# A nanobody against a gammaproteobacterial thiol peroxidase

The target is thiol peroxidase from Gammaproteobacteria: MAVFTFNGNQYNTNGELPAIGTQTPKFVLTHSDLSNARLSDYAGKKVILNIFHTLDIPLCPDFEQKFHKAFEYRKDAIVLVITNDLPFAHRHLCCADVCDHVITLSMMKNRKFARDYGVLIEDGPLKGLMARSIVVVDEVGKVIFKQQVPDIVREPDYAEVLDALKD

The starting nanobody, numbered sequentially along its chain: QVQLQESGGGLVQPGGSLRLSCAASGRNFSNYLMSWFRQAPGKEREFVAVAGPRDGGTFYADSVQGRFTVSRDDAKNTVYLQMNSLKPEDTAVYYCAIIDPKYPGSRIDYWGQGTQVTVSA

None of these binders has been made or tested, and all structures and binding effects are computed predictions.

## CDR2 and CDR3 side chains

V50M is a probable impairment of binding. In the baseline, at this point the starting design, the binder's V50 in CDR2 rests against target L34 and F88. With methionine, no reliable pose emerges. Both side chains are nonpolar, so the longer reach of methionine may be the difficulty. The baseline keeps V50.

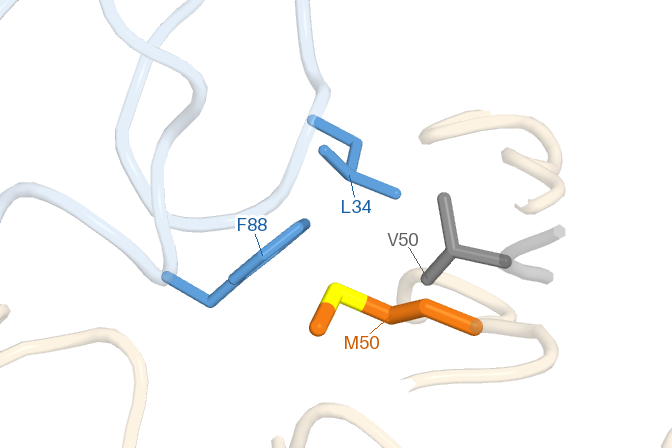
V50M beside target L34 and F88, with the old side chain in gray, the new one in orange and the target's residues in blue. Only one of the repeated predictions is pictured each time, with dashes for its possible hydrogen bonds; the discussion ignores those that don't recur across predictions.

The G52S variant's affinity probably sinks below the baseline. The binder's G52, also in CDR2, only grazes target D33 and L34, and serine leaves the binding pose uncertain. Glycine takes almost no room and allows backbone angles that other residues resist, and either property could matter here. G52 stays.

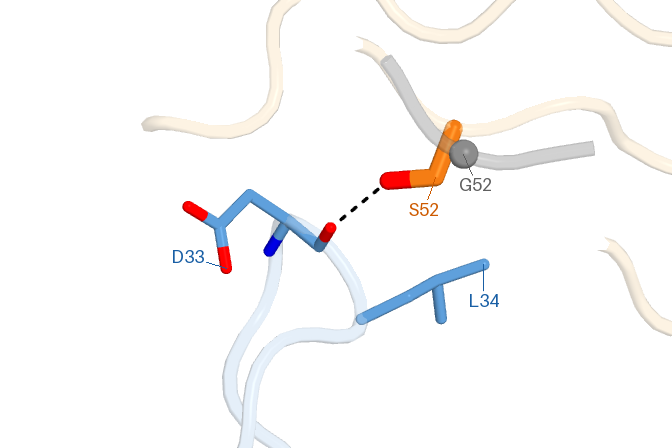
G52S near target D33 and L34.

With F59N and P101L together, the predicted association with the target deteriorates. The binder's F59 in CDR2 lies against target L86 and M108. Its P101 in CDR3 leans on target D33 and hydrogen-bonds through its backbone to target S32. The variant, which has no dependable pose, makes a nonpolar contact residue polar and removes a proline's restraint on the loop. Either could be responsible, and neither mutation is kept.

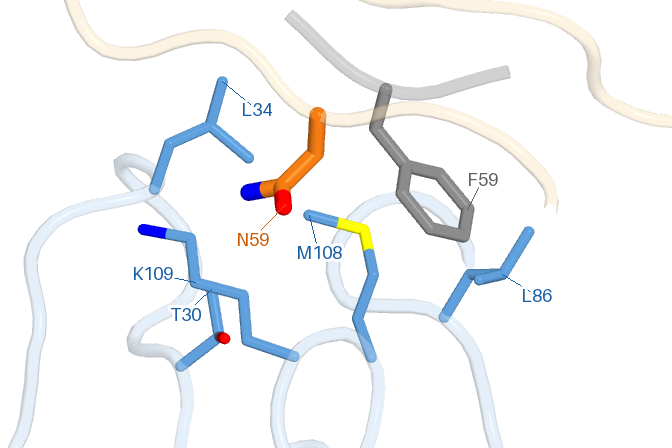
F59N among target T30, L34, L86, M108 and K109.

For G52N, the predicted outcome is a loss of affinity. The glycine's faint contact with target D33 and L34 gives way to a complex that cannot be modelled with confidence. Serine and asparagine can both hydrogen-bond to an aspartate, yet neither helps, which suggests that space or backbone shape matters more at this position. The baseline is unchanged.

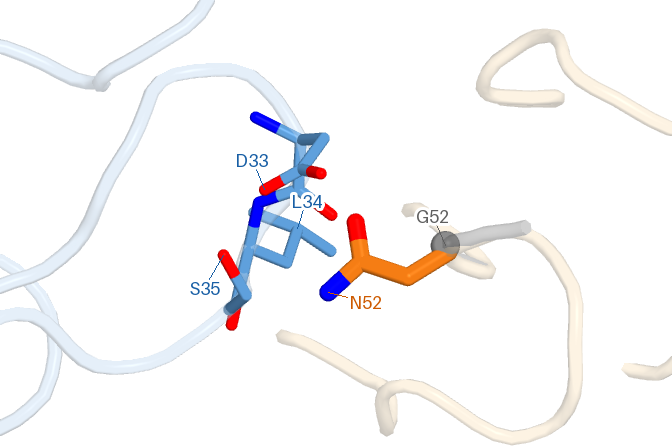
G52N laid onto the baseline's pose, with target D33, L34 and S35.

P101K combined with P104Q is expected to weaken binding. In CDR3, the binder's P101 meets target S32 and D33, while its P104 just brushes target H90, R91 and C99. The variant finds no settled placement. A lysine near D33 could in principle form a salt bridge, but removing both prolines may loosen the loop. The effects cannot be separated, and the pair is dropped.

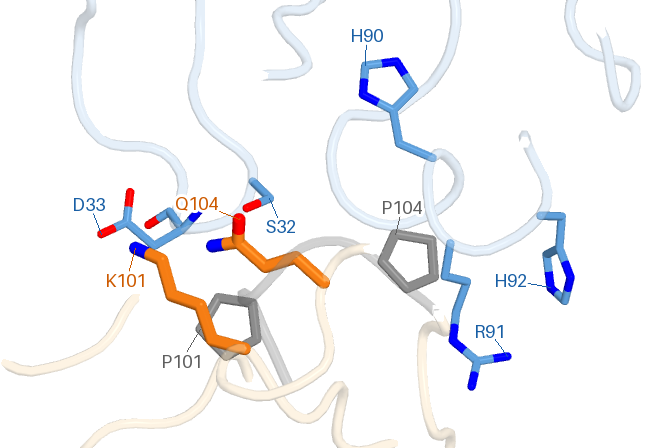
P104Q and P101K laid onto the baseline's pose, with target S32, D33, H90, R91 and H92.

Between the baseline and the Y103L variant, neither is predicted to be the better binder. The binder's Y103 in CDR3 makes only glancing contact with target D100, and leucine makes equally light contact with target R91. The binder's P53 also comes to rest on target D33, with no apparent net benefit. The aromatic ring seems to contribute little, and the baseline retains Y103.

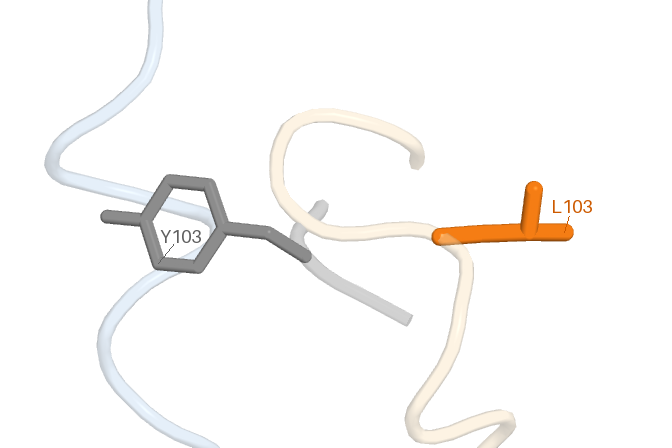
Y103L with the baseline binder laid onto the variant's pose, and no target residue near enough to be drawn.

F59W probably impairs binding to the target. The binder's phenylalanine covers target L86 and M108, whereas tryptophan yields no trustworthy pose. Since the side chain remains aromatic and largely nonpolar, the bigger ring system may exceed the available space. The mutation is discarded.

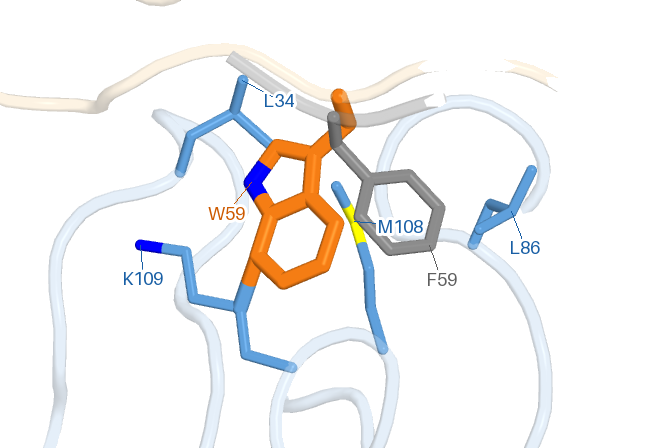
F59W among target L34, L86, M108 and K109.

## The patch around target D33, L34 and F88

The G56N variant's affinity probably rises far above the baseline. The binder's G56 in CDR2 only skims target D33, L34 and K109. Asparagine hydrogen-bonds to both the backbone and the side chain of target D33 and lies against target L34 and S35. Nearby, the binder's P53 settles against D33, and its R54 forms a salt bridge with that aspartate.

A short amide can donate and accept hydrogen bonds, which suits a site offering both a carboxylate and exposed backbone. The neighboring contacts suggest that it also helps seat the loop. The same glycine-to-asparagine exchange fares poorly at binder position 52, so placement appears as important as chemistry. G56N enters the baseline.

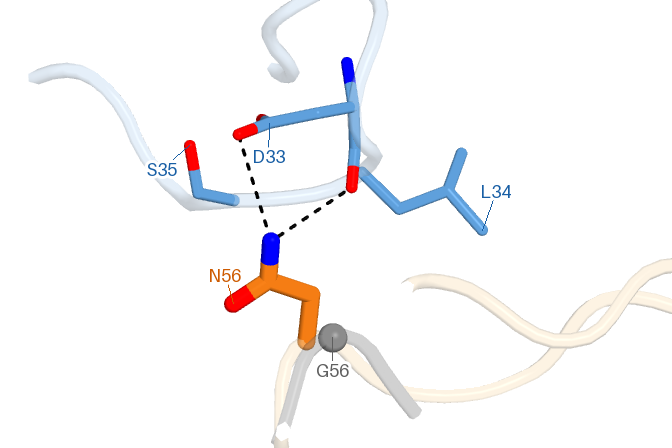
G56N beside target D33, L34 and S35.

With L33I, the modelled association deteriorates sharply. The binder's L33 in CDR1 fits against target D33, L34 and F88, and with isoleucine the pose becomes unreliable. The two residues have the same volume, but isoleucine branches closer to the backbone, so this site probably depends on shape as well as hydrophobicity. L33 stays.

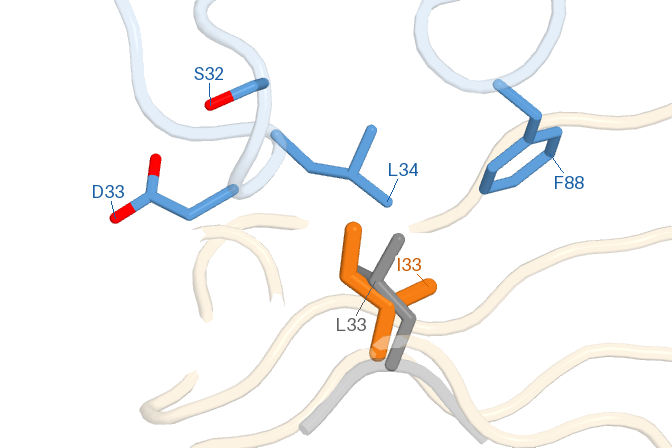
L33I among target S32, D33, L34 and F88.

For F59Q, the prediction is a large loss of affinity. The binder's ring sits on target L86 and M108, and glutamine produces no convincing complex. An amide against these nonpolar side chains would probably give up water without finding hydrogen-bond partners, a reading consistent with the earlier variant containing F59N. The baseline stands.

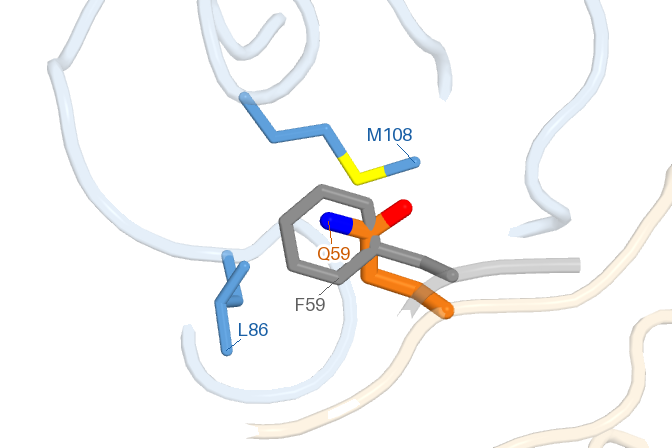
F59Q beside target L86 and M108.

V50I together with G105D is expected to weaken binding greatly. The binder's V50 contacts target L34 and F88, and its G105 in CDR3 sits at the fringe of target P87 and H92. No firm pose is found for the variant. Isoleucine may crowd position 50, as methionine may, but replacing a loop glycine with a charged residue could be just as disruptive. Neither mutation is carried forward.

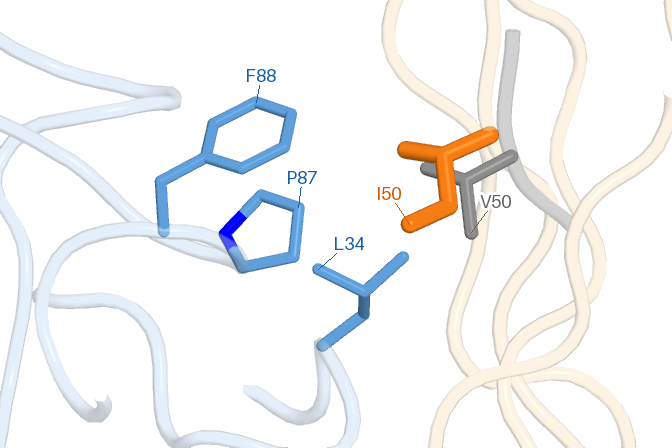
V50I beside target L34, P87 and F88.

## The flanks at target M108 and C99

Of the baseline and the F59L variant, the predicted better binder is the variant. Phenylalanine at binder position 59 contacts target L86 and M108. Leucine keeps M108, gives up L86, and meets target P87 and K109. Elsewhere, the binder's D109 in CDR3 gains a salt bridge with target R91.

Set against tryptophan and the amides, this result suggests that the position prefers a nonpolar side chain of moderate size. The new salt bridge may reflect a small shift in how the whole binder sits. F59L joins G56N in the baseline.

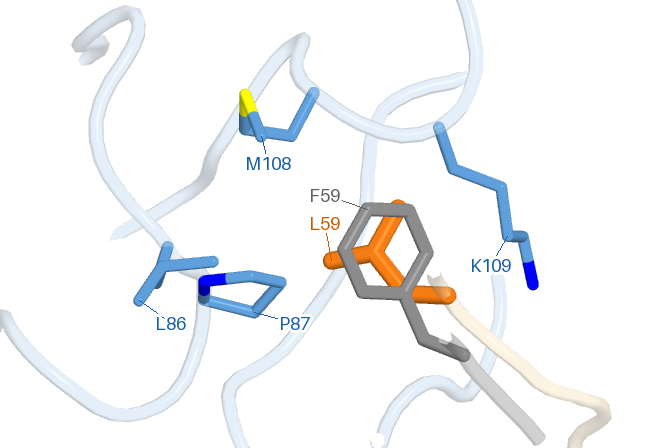
F59L among target L86, P87, M108 and K109.

L33S with I99V is a probable severe impairment. The binder's L33 spans target D33, L34 and F88, and its I99 in CDR3 also presses on F88. The variant cannot be placed reliably on the target. Both mutations remove nonpolar surface around the same ring and may leave it poorly covered, although their separate shares are unknown. Both original residues stay.

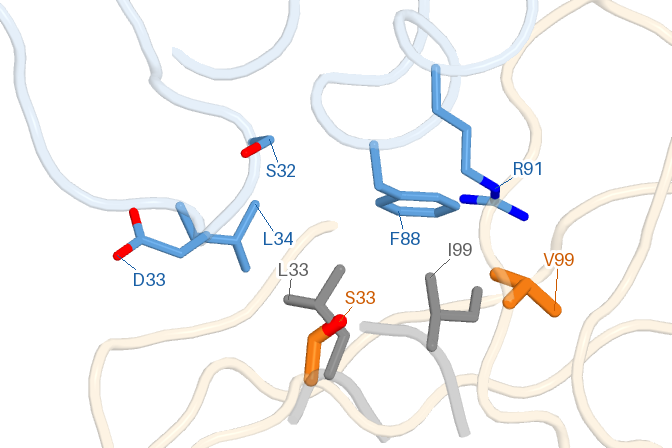
L33S and I99V laid onto the baseline's pose, with target S32, D33, L34, F88 and R91.

The affinity of the variant with Y103Q and P104S probably rises above the baseline. In the current pose, the binder's Y103 hardly reaches target R91, and its P104 has no consistent partner. The new glutamine hydrogen-bonds to the backbone of target C99, V102 and T104, and to the T104 side chain. The new serine lies against target C99 and hydrogen-bonds to target D100.

There are possible costs. The binder's R107 now rests on target R91, bringing like charges together, and the binder's P53 loses its contact with target D33. The likely compensation is that polar side chains engage backbone and side-chain groups that the old residues left unused. Neither mutation is tested alone, so the predicted gain belongs to the pair, and both enter the baseline.

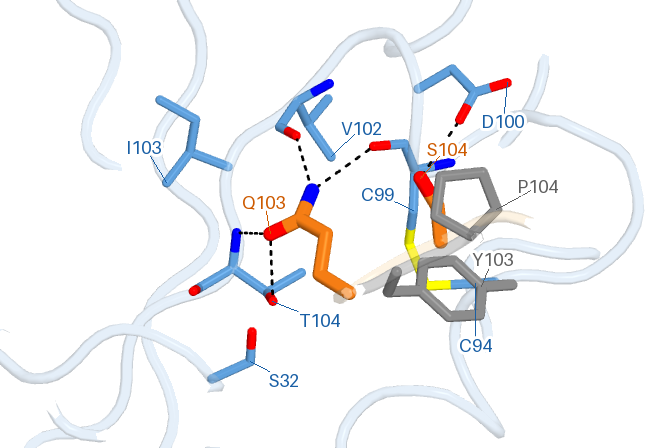
Y103Q and P104S with target S32, C94, C99, D100, V102, I103 and T104.

## CDR1 and CDR2 beside target D33

With L33A and P53K, the predicted association deteriorates markedly. The binder's L33 nestles against target D33, L34 and F88, while its P53 in CDR2 is only marginally in contact with D33. The variant's pose is unresolved. Alanine removes most of the leucine's contact surface, and lysine removes a restraint next to G52. Either might account for the result, and the pair is set aside.

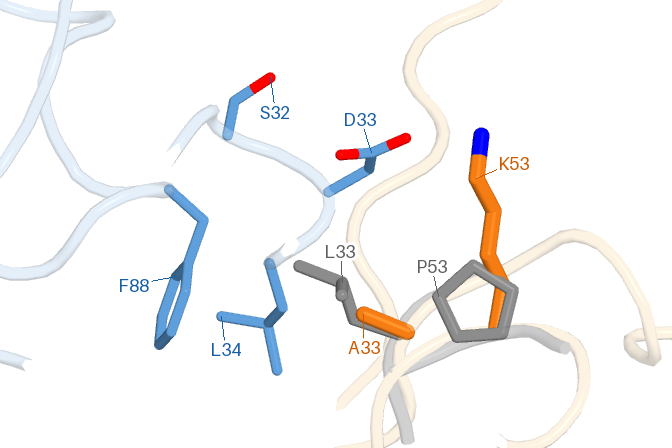
L33A and P53K laid onto the baseline's pose, with target S32, D33, L34 and F88.

For R54Y, the predicted outcome is essentially no change in affinity. The binder's R54 in CDR2 forms a salt bridge with target D33, whereas tyrosine holds no lasting contact. Meanwhile, the binder's Q103 gains a backbone hydrogen bond to target S32. That bond may compensate, or the salt bridge may be worth little, as is common for charge pairs exposed to water. The baseline keeps R54.

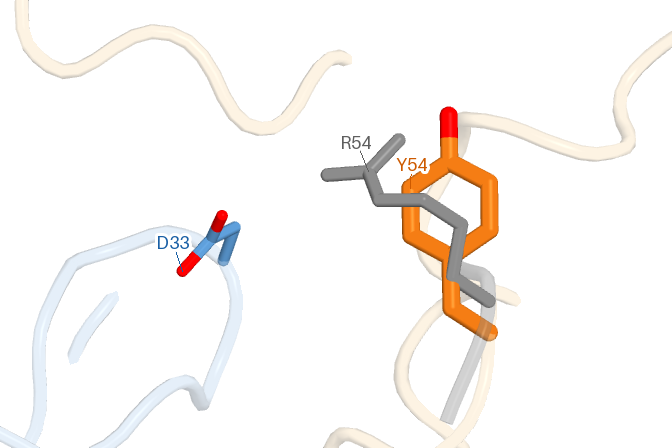
R54Y near target D33.

L33I, now on the baseline that also carries F59L, Y103Q and P104S, is expected to weaken binding greatly. The binder's leucine still contacts target D33, L34 and F88, and isoleucine again gives no credible pose. The added CDR3 contacts do not rescue it, which supports the inference that leucine's shape matters. L33 is retained.

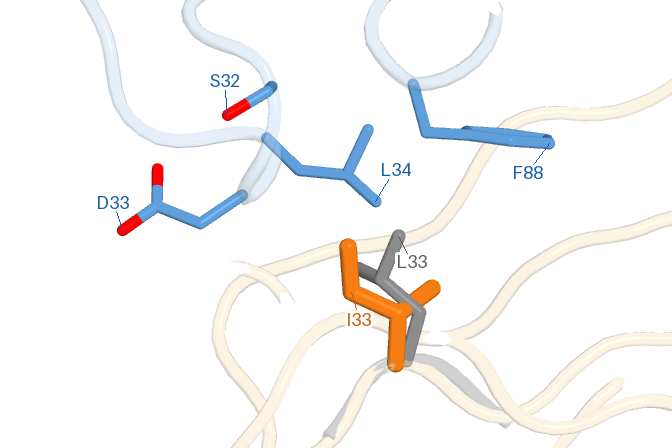
L33I laid onto the baseline's pose, with target S32, D33, L34 and F88.

## What the target asks of a binder

The best design carries G56N, F59L, Y103Q and P104S: QVQLQESGGGLVQPGGSLRLSCAASGRNFSNYLMSWFRQAPGKEREFVAVAGPRDNGTLYADSVQGRFTVSRDDAKNTVYLQMNSLKPEDTAVYYCAIIDPKQSGSRIDYWGQGTQVTVSA

It is predicted to bind far better than the starting design, and its interface is modelled with confidence.

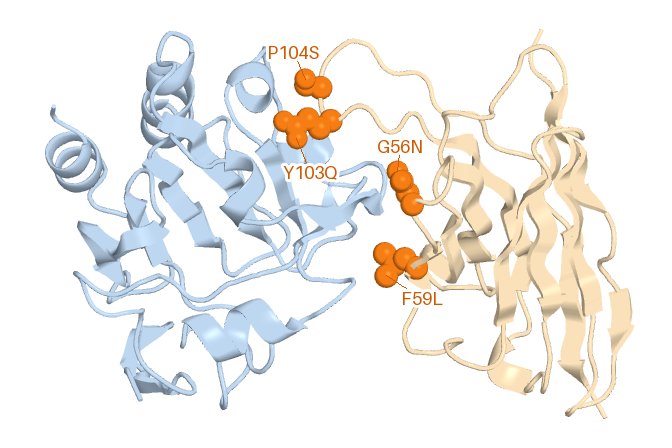
The whole final complex, with the target in pale blue, the binder in pale orange and the side chains that differ from the start as orange spheres.

The predictions favor a closely fitted nonpolar center around target F88. The binder surrounds that ring with L33, V50, I99 and the framework residues F37 and F47. Its L33 and V50 also cover target L34, and its F47 reaches target L86. F37 and F47 are never varied, and I99 only in combination, so their roles rest mainly on the modelled contacts. At binder position 59, facing target P87, M108 and K109, leucine is preferred to phenylalanine.

Around that center, the predictions favor neutral polar side chains that reach the target's backbone and acidic groups. Asparagine at binder position 56, against target D33, gives the largest computed gain. Glutamine at 103 and serine at 104 are favored as a pair along the target's stretch from C99 to T104. Charge pairing is less clearly valuable: the binder's R54 can give up its salt bridge at no apparent net cost, and the bridge from binder D109 to target R91 is never tested separately.

The predictions argue against changing the binder's L33, even to isoleucine, against enlarging V50, and against adding a side chain at G52. They also disfavor tryptophan or an amide at binder position 59. The binder's P101, which meets target S32 and D33, is prudent to keep, although the evidence there comes only from double mutations.